Side-chain recognition at the surface of a DUF1491 protein

A surface that mixes hydrocarbon with charge poses an awkward chemical problem. A partner must cover the nonpolar patches while compensating every polar group that it cuts off from water. The DUF1491 family protein from Aristophania vespae presents such a surface, with leucine, isoleucine and valine on its strands and both charged and nonpolar side chains on the adjoining helices.

The target sequence is: MAYGLKAGLWVRATLRRFNQNGDSALIVKKGDENAGVIFILLTDQQQRSAILQETGHVWRRHNFEADSAHAYAEKIDSFFKKQIRFDPDLWIIEISVKNIDHPLETLLDTRKLAE

The starting design, a 94-residue minibinder, is: MDEERAREVAKSISEVLLEAYKSRNSPFYDLYFDPKEKEFIIVTKFFARRGMPAKIKSVEELKDAVELMMAGFDEESKEELRKLLEELEKAFKA

Backbone model:
Amino acid sequence: MAYGLKAGLWVRATLRRFNQNGDSALIVKKGDENAGVIFILLTDQQQRSAILQETGHVWRRHNFEADSAHAYAEKIDSFFKKQIRFDPDLWIIEISVKNIDHPLETLLDTRKLAE
Amino acid sequence: MDEERAREVAKSISEVLLEAYKSRNSPFYDLYFDPKEKEFIIVTKFFARRGMPAKIKSVEELKDAVELMMAGFDEESKEELRKLLEELEKAFKA
């Protein structure tokens, strides 16, 4: 089965699934409803974060290292501000997870259209 | 628009969301109405001090966002939020 959902539909379906299952997810920045690239900010209870980036058929994980929670967050804020400058149509959603070391990206569908 | 009422209703929506989120780990921090920009602001715990809030420019957009956020809430909380969103819509049309 090919997953060719428009960006806004994918985001909303995904958020509904996480929220219905007792997790918490919300939109931080809306992007283009049709073709906006989707970024997922993962946060956990230890204030650690990772970013998942949609790259066609897989999700690329970005990890960050910092000396404090504040410095950590600054790196992520800078990452997103740079990405938005190059592509203002991107989406950012935030999902609170128990542990960012669990590879959530292996459980996510992609929406890249088949040829 | 009744801006004072819009601000009050947005605060009530935020309080209901915060109460509903007490039973789960949520990134939600606050929701408020910005009367200068005439838009709604959703703030997450991660972005609370970094100036990247979610900006929502219409009541219709806010309704869509809240419906997604509350998808796993009990029916009483959903009904209260829907009622508040209707009150917000009335304040904007006043």

All structures and outcomes here are computed, so each verdict reflects a modelled interface and no laboratory measurement. Every candidate is made from the best design so far, the incumbent, and compared with it.

In the starting model, the binder's Phe46, Phe47 and Met52 form a nonpolar loop that covers target Val28, Leu41, Ala73, Ile76 and Phe80. The binder's second helix lies near target Arg12, Arg16 and Lys30, and the loop from binder Arg24 to Phe28 runs past target Ser24 and Leu26.

The first candidate, M69F, is predicted to destabilize the complex. Met69, on the binder's second helix, rests against target Leu26, and phenylalanine does the same. Elsewhere, binder Ala54 gains a backbone hydrogen bond with target Val28, while binder Arg50 loses its bond to target His70. A rigid ring may fit less comfortably than a flexible chain, although the contacts do not establish this. Methionine stays.

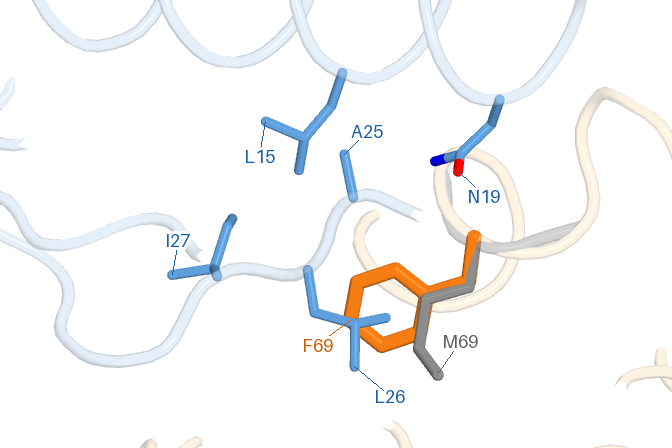
M69F near target Leu26 and Ile27, with the old side chain in gray, the new one in orange and target residues in blue. Only one of the repeated predictions is pictured each time, with dashes for its possible hydrogen bonds; some don't hold up in repeat predictions, and the text doesn't count them.

With I56S, the modelled interface is essentially unchanged. Neither residue makes a lasting contact with the target from this position on the binder's third strand, and the incumbent stands.

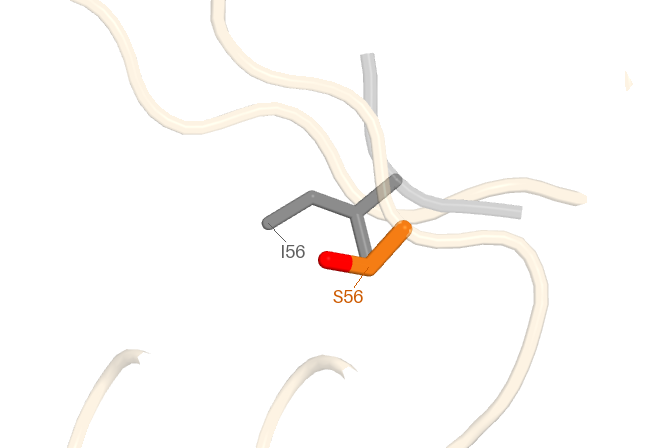
I56S, with no target residue near enough to be drawn.

E61A is expected to reduce affinity. Glu61, on the binder's second helix, forms a salt bridge with target Lys30, whereas alanine has neither the charge nor the reach to do so. The missing ion pair is the simplest explanation, though binder Phe47 also slips off target Phe80. Glutamate is kept.

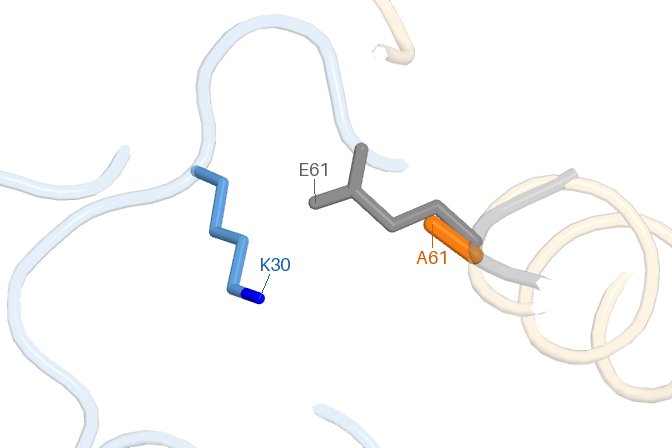
E61A beside target Lys30.

The loop substitution M52K is expected to hurt. Binder Met52 lies against target Phe80, but lysine finds no stable partner, and binder Phe47 leaves that ring as well. The two side chains are similar in length, so the likely difficulty is the charged tip of lysine, which prefers water to a nonpolar patch. The candidate is set aside.

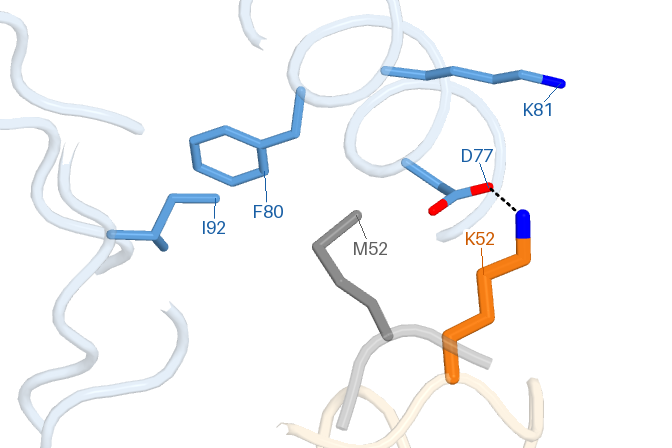
M52K with target Asp77, Phe80, Lys81 and Ile92.

N25M/S26M/F47T is predicted to diminish binding. Binder Met25 reaches target Gln45, Val97 and Lys98 in place of the backbone hydrogen bond that Asn25 makes with target Ser24. Binder Met26 settles against target Ser24 and Leu26, displacing or replacing the contacts of binder Pro27. Meanwhile the small, polar Thr47 retains none of the phenylalanine's hold on target Val28, Leu41 and Phe80. Losing that ring is a plausible cost, but the substitutions cannot be judged separately, and none is kept.

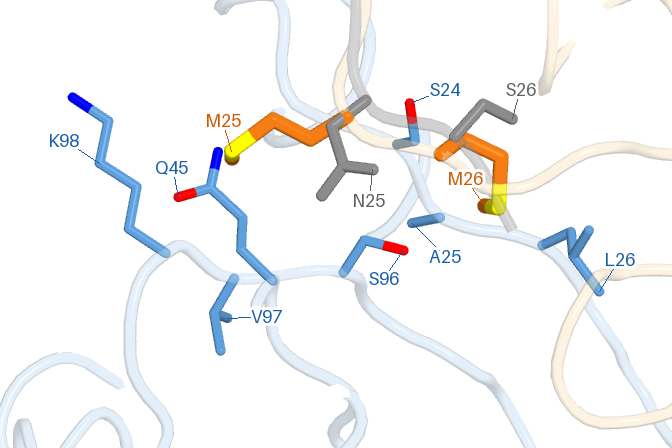
N25M/S26M among target Ser24, Leu26, Gln45, Val97 and Lys98.

The modelled interface deteriorates sharply with F46Y/M52V/E61K. Binder Tyr46 leaves the patch formed by target Leu41, Ala73 and Ile76 and only grazes target Glu94. The shorter Val52 no longer reaches target Phe80, and Lys61 puts a positive charge beside target Lys30 where a salt bridge had been. Lost nonpolar contact and repulsion probably add up, in unknown proportions. The starting design remains the incumbent.

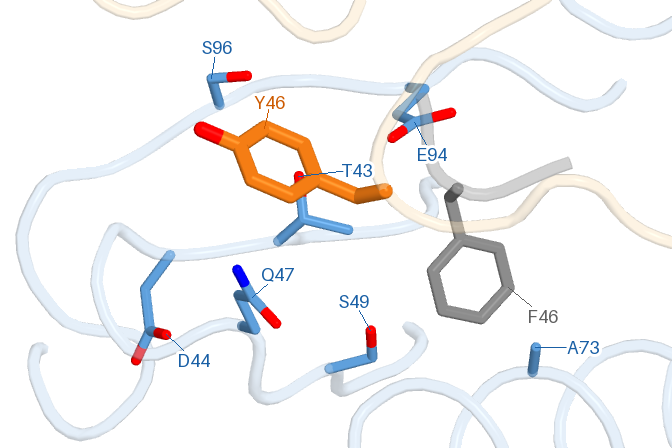
F46Y near target Thr43, Ala73 and Glu94.

A71R is predicted to destabilize the complex severely. Ala71, in the loop after the binder's second helix, sits against target Arg16. Arginine keeps that contact and adds a hydrogen bond to target Gln20, but it also brings two positive groups together. Repulsion appears to outweigh the new bond, and alanine is retained.

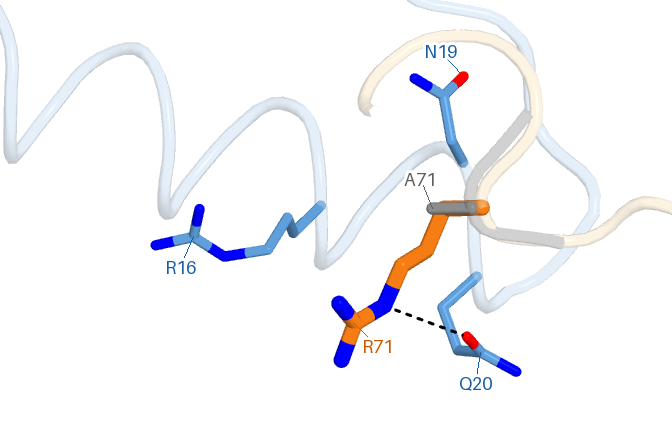
A71R with target Arg16, Asn19 and Gln20.

A65N is expected to enhance affinity. Ala65, on the binder's second helix, has no persistent contact, while asparagine lies against target Ile27 and hydrogen-bonds to its backbone. A short amide is well suited to satisfying an exposed backbone group on a strand, which probably accounts for the gain. Binder Asp64 also meets target Arg12, and binder Arg50 pairs with target Glu74, although binder Pro27 and Phe28 lose touch with target Leu26. This candidate becomes the incumbent.

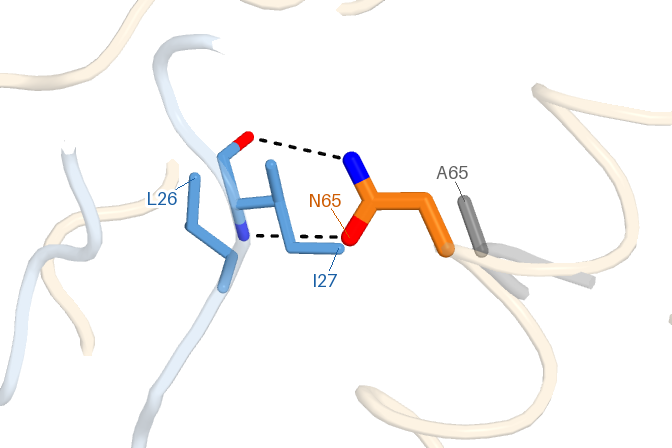
A65N beside target Leu26 and Ile27.

With L68V, the modelled interface deteriorates. Leu68, on the same binder helix, fits against target Arg12, Leu15 and Arg16, and its backbone hydrogen-bonds to target Asn19. Valine preserves most of this but falls short of Arg16. The hydrocarbon stems of arginines can serve as nonpolar surface, and leucine's shape seems to use them better. Leucine stays.

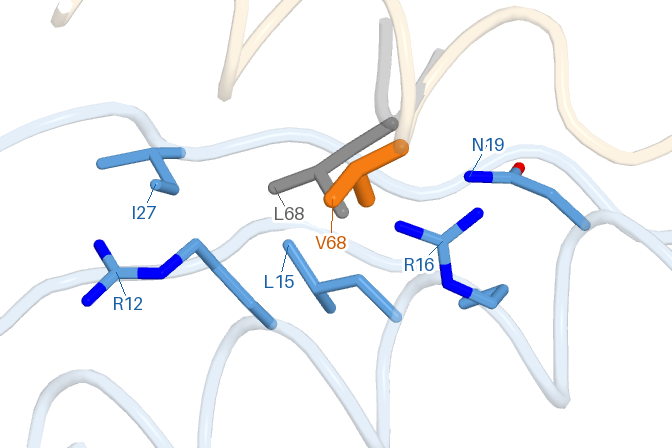
L68V with target Arg12, Leu15, Arg16 and Asn19.

R24P/L68I/A71S is predicted to diminish binding. Proline removes binder Arg24's contact with target Gly22 and its hydrogen bond to the backbone of target Asp23. Binder Ile68 keeps the leucine's partners and adds target Ile27, while Ser71 still touches target Arg16. The visible loss is mainly at position 24, but the other substitutions are not thereby shown to be harmless. All are discarded.

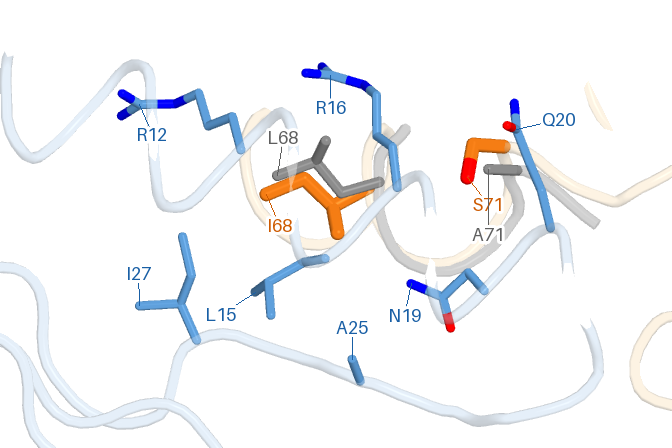
L68I/A71S near target Arg12, Leu15, Arg16 and Ile27.

F33Y makes no appreciable difference to the prediction. Neither ring engages the target from the binder's first strand. The salt bridge between binder Arg50 and target Glu74 disappears at no evident cost, and the incumbent is unchanged.

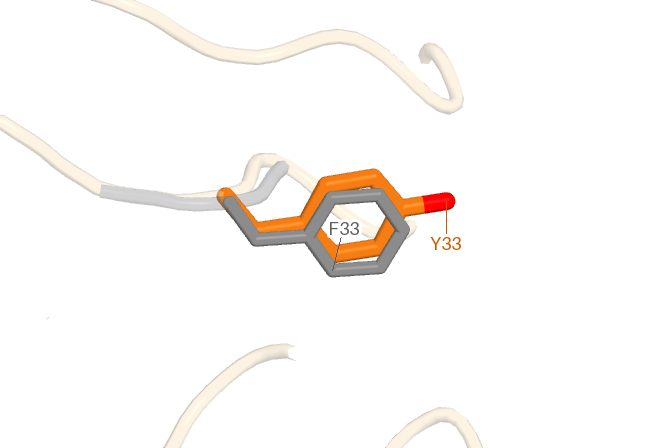
F33Y, with no target residue within drawing range.

F46Y, now on its own, leaves predicted binding about level. In the incumbent, binder Phe46 has shifted to lie against target Thr43. Tyrosine keeps this contact and adds target Ala73. The hydroxyl is thus tolerated in this setting, which casts suspicion on M52V and E61K in the earlier combination, though that was built on a different parent. Phenylalanine remains.

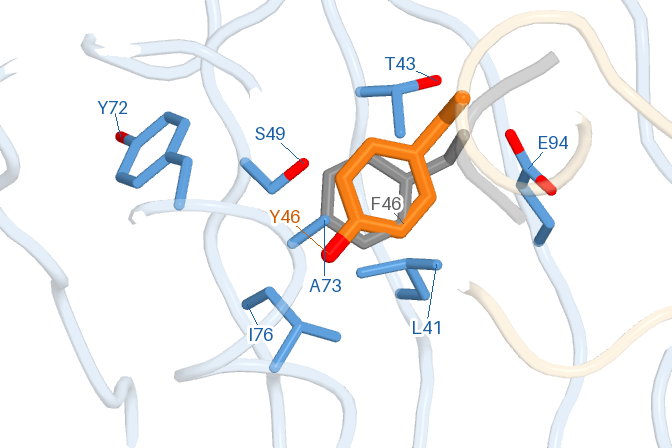
F46Y with target Leu41, Thr43, Ala73 and Ile76.

F46Y/P53D/M69Q is expected to hurt. Binder Tyr46 touches target Thr43 and Gln47, and Asp53, like the loop proline it replaces, merely brushes target Val28. Gln69 still meets target Leu26, but offers it a polar amide in place of a thioether. Since F46Y alone is neutral, the cost probably comes from the other substitutions or from their combination. The incumbent holds.

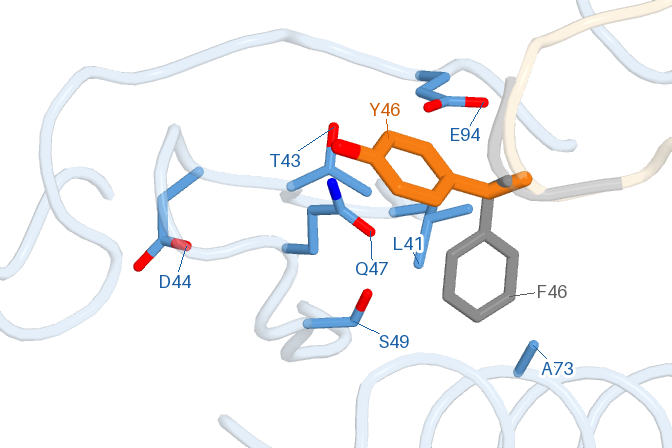
F46Y near target Thr43, Gln47 and Ala73.

P53G is expected neither to help nor to hurt. Both residues make only glancing contact with target Val28. Nearby, binder Phe47 regains Val28 while binder Met52 loses target Phe80, and such exchanges may roughly cancel. Proline is kept.

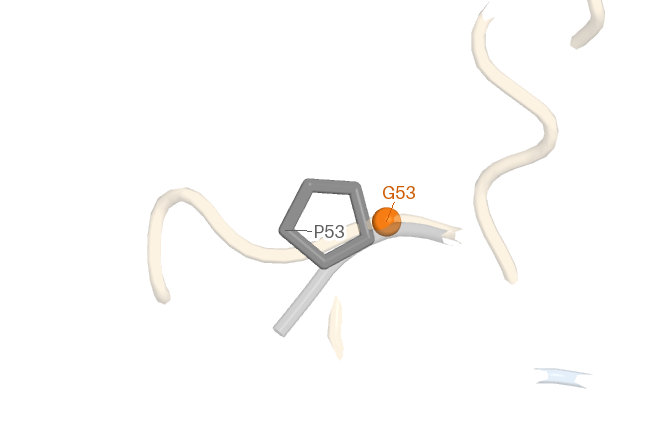
P53G, with no target residue close enough to appear.

R24P alone is predicted to destabilize the complex. The binder loop again loses its contact with target Gly22 and its bond to the Asp23 backbone, and proline only skims target Gln45. Proline cannot donate a hydrogen bond and also constrains the chain, and either property could matter. This substitution may therefore explain the decline of R24P/L68I/A71S. Arginine stays.

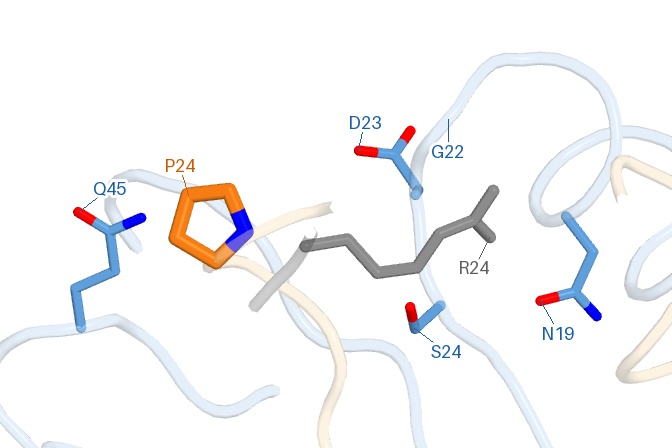
R24P with target Gly22, Asp23 and Gln45.

The modelled interface improves with L18G/F46L/F92A. Positions 18 and 92, on the binder's first and third helices, have no regular target contact before or after. Leu46 meets target Gln47 where phenylalanine met Thr43, and binder Tyr29 and Ile42 move onto target Leu26. Shrinking these side chains may let the binder settle differently, but no single substitution can be credited. All three pass into the new incumbent.

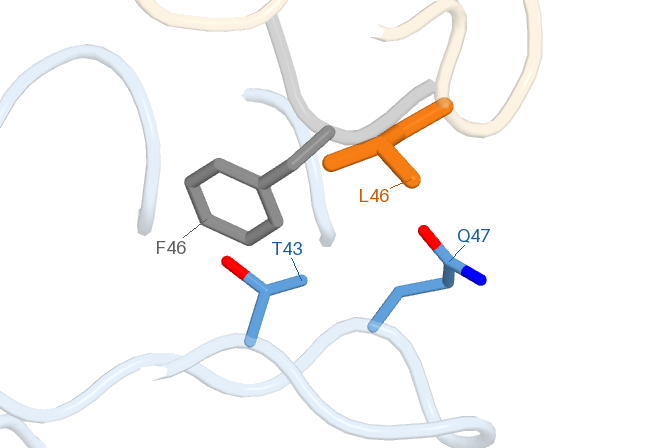
F46L near target Thr43 and Gln47, with the old binder superimposed on the new pose.

R49E leaves the modelled interface much as it is. Arg49, in a binder loop, leans on target His70, while glutamate makes only slight contact with target Ala69, His70 and Ala73. Tolerance of a charge reversal suggests a peripheral position. The salt bridge from binder Glu61 to target Lys30 also lapses, so it may not be essential in every pose. The substitution is not adopted.

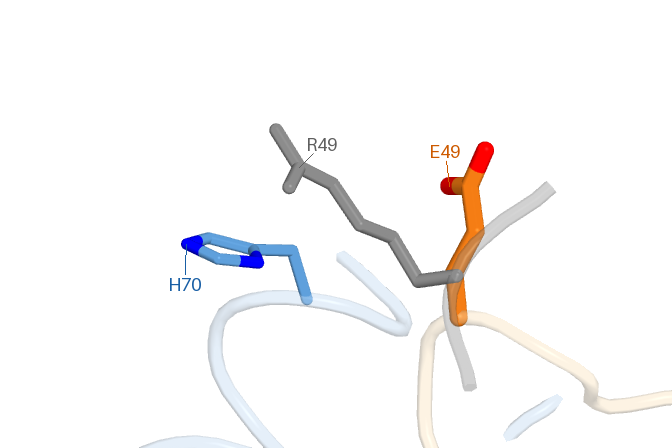
R49E beside target His70.

D30H is predicted to boost binding. Neither residue makes sustained contact with the target from the binder's first strand, so the effect is presumably indirect. In the adjacent binder loop, Asn25 recovers its backbone hydrogen bond to target Ser24 and touches target Gln45, and Pro27 returns to target Leu26. Other contacts in that loop are lost, however, leaving the cause uncertain. Histidine is carried forward.

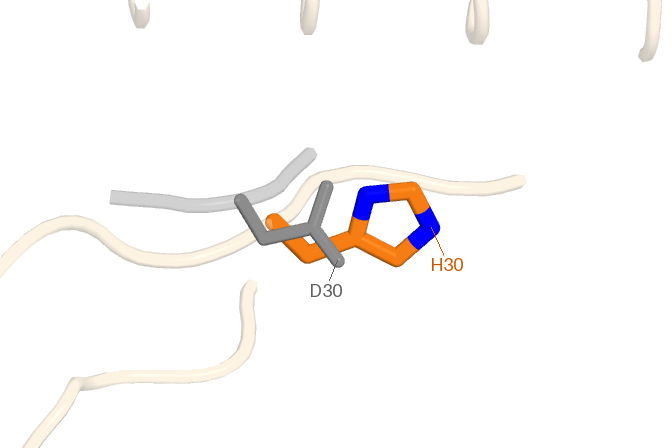
D30H, with no target residue near enough to be shown.

The best design overall combines L18G/D30H/F46L/A65N/F92A. Its interface is modelled with confidence, and it is predicted to bind far better than the starting design.

Its sequence is: MDEERAREVAKSISEVLGEAYKSRNSPFYHLYFDPKEKEFIIVTKLFARRGMPAKIKSVEELKDNVELMMAGFDEESKEELRKLLEELEKAAKA

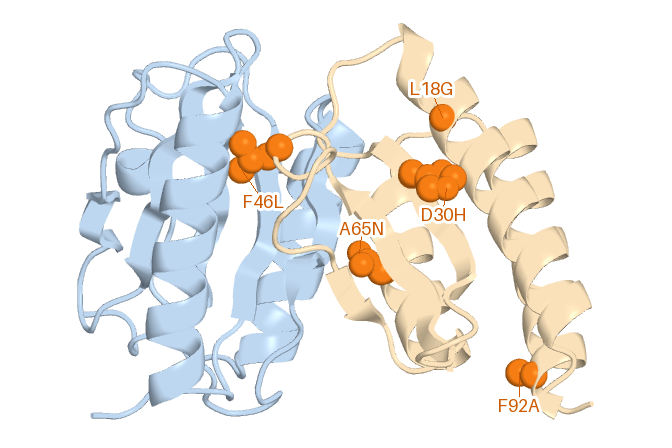
The final complex, with the target in pale blue, the binder in pale orange and the side chains that differ from the start as orange spheres.

For this target, the predictions favor nonpolar coverage anchored by hydrogen bonds to the target's backbone. In the final model, binder Leu46 and Phe47 together cover target Leu41, Ala73 and Ile76, though position 46 has also accommodated aromatic rings. Methionine is favored at binder position 52, against target Phe80 and Ile92, and at 69, against target Leu26. Leucine suits position 68, between target Arg12, Leu15 and Arg16. The polar anchors are a short amide at binder position 65 for the backbone of target Ile27 and an arginine at 24 for that of target Asp23.

The predictions also favor respecting the target's positive charges. Binder Asp64 pairs with target Arg12, and a small, neutral residue suits position 71 beside target Arg16. Glutamate is preferred to alanine at binder position 61, although its bridge to target Lys30 is absent from the final model. The things to avoid are positive side chains facing target Arg16 and probably Lys30, lysine in place of binder Met52, phenylalanine at 69, valine at 68 and proline at 24. Positions away from the interface are often indifferent, but some appear to influence how the contacting loops are presented.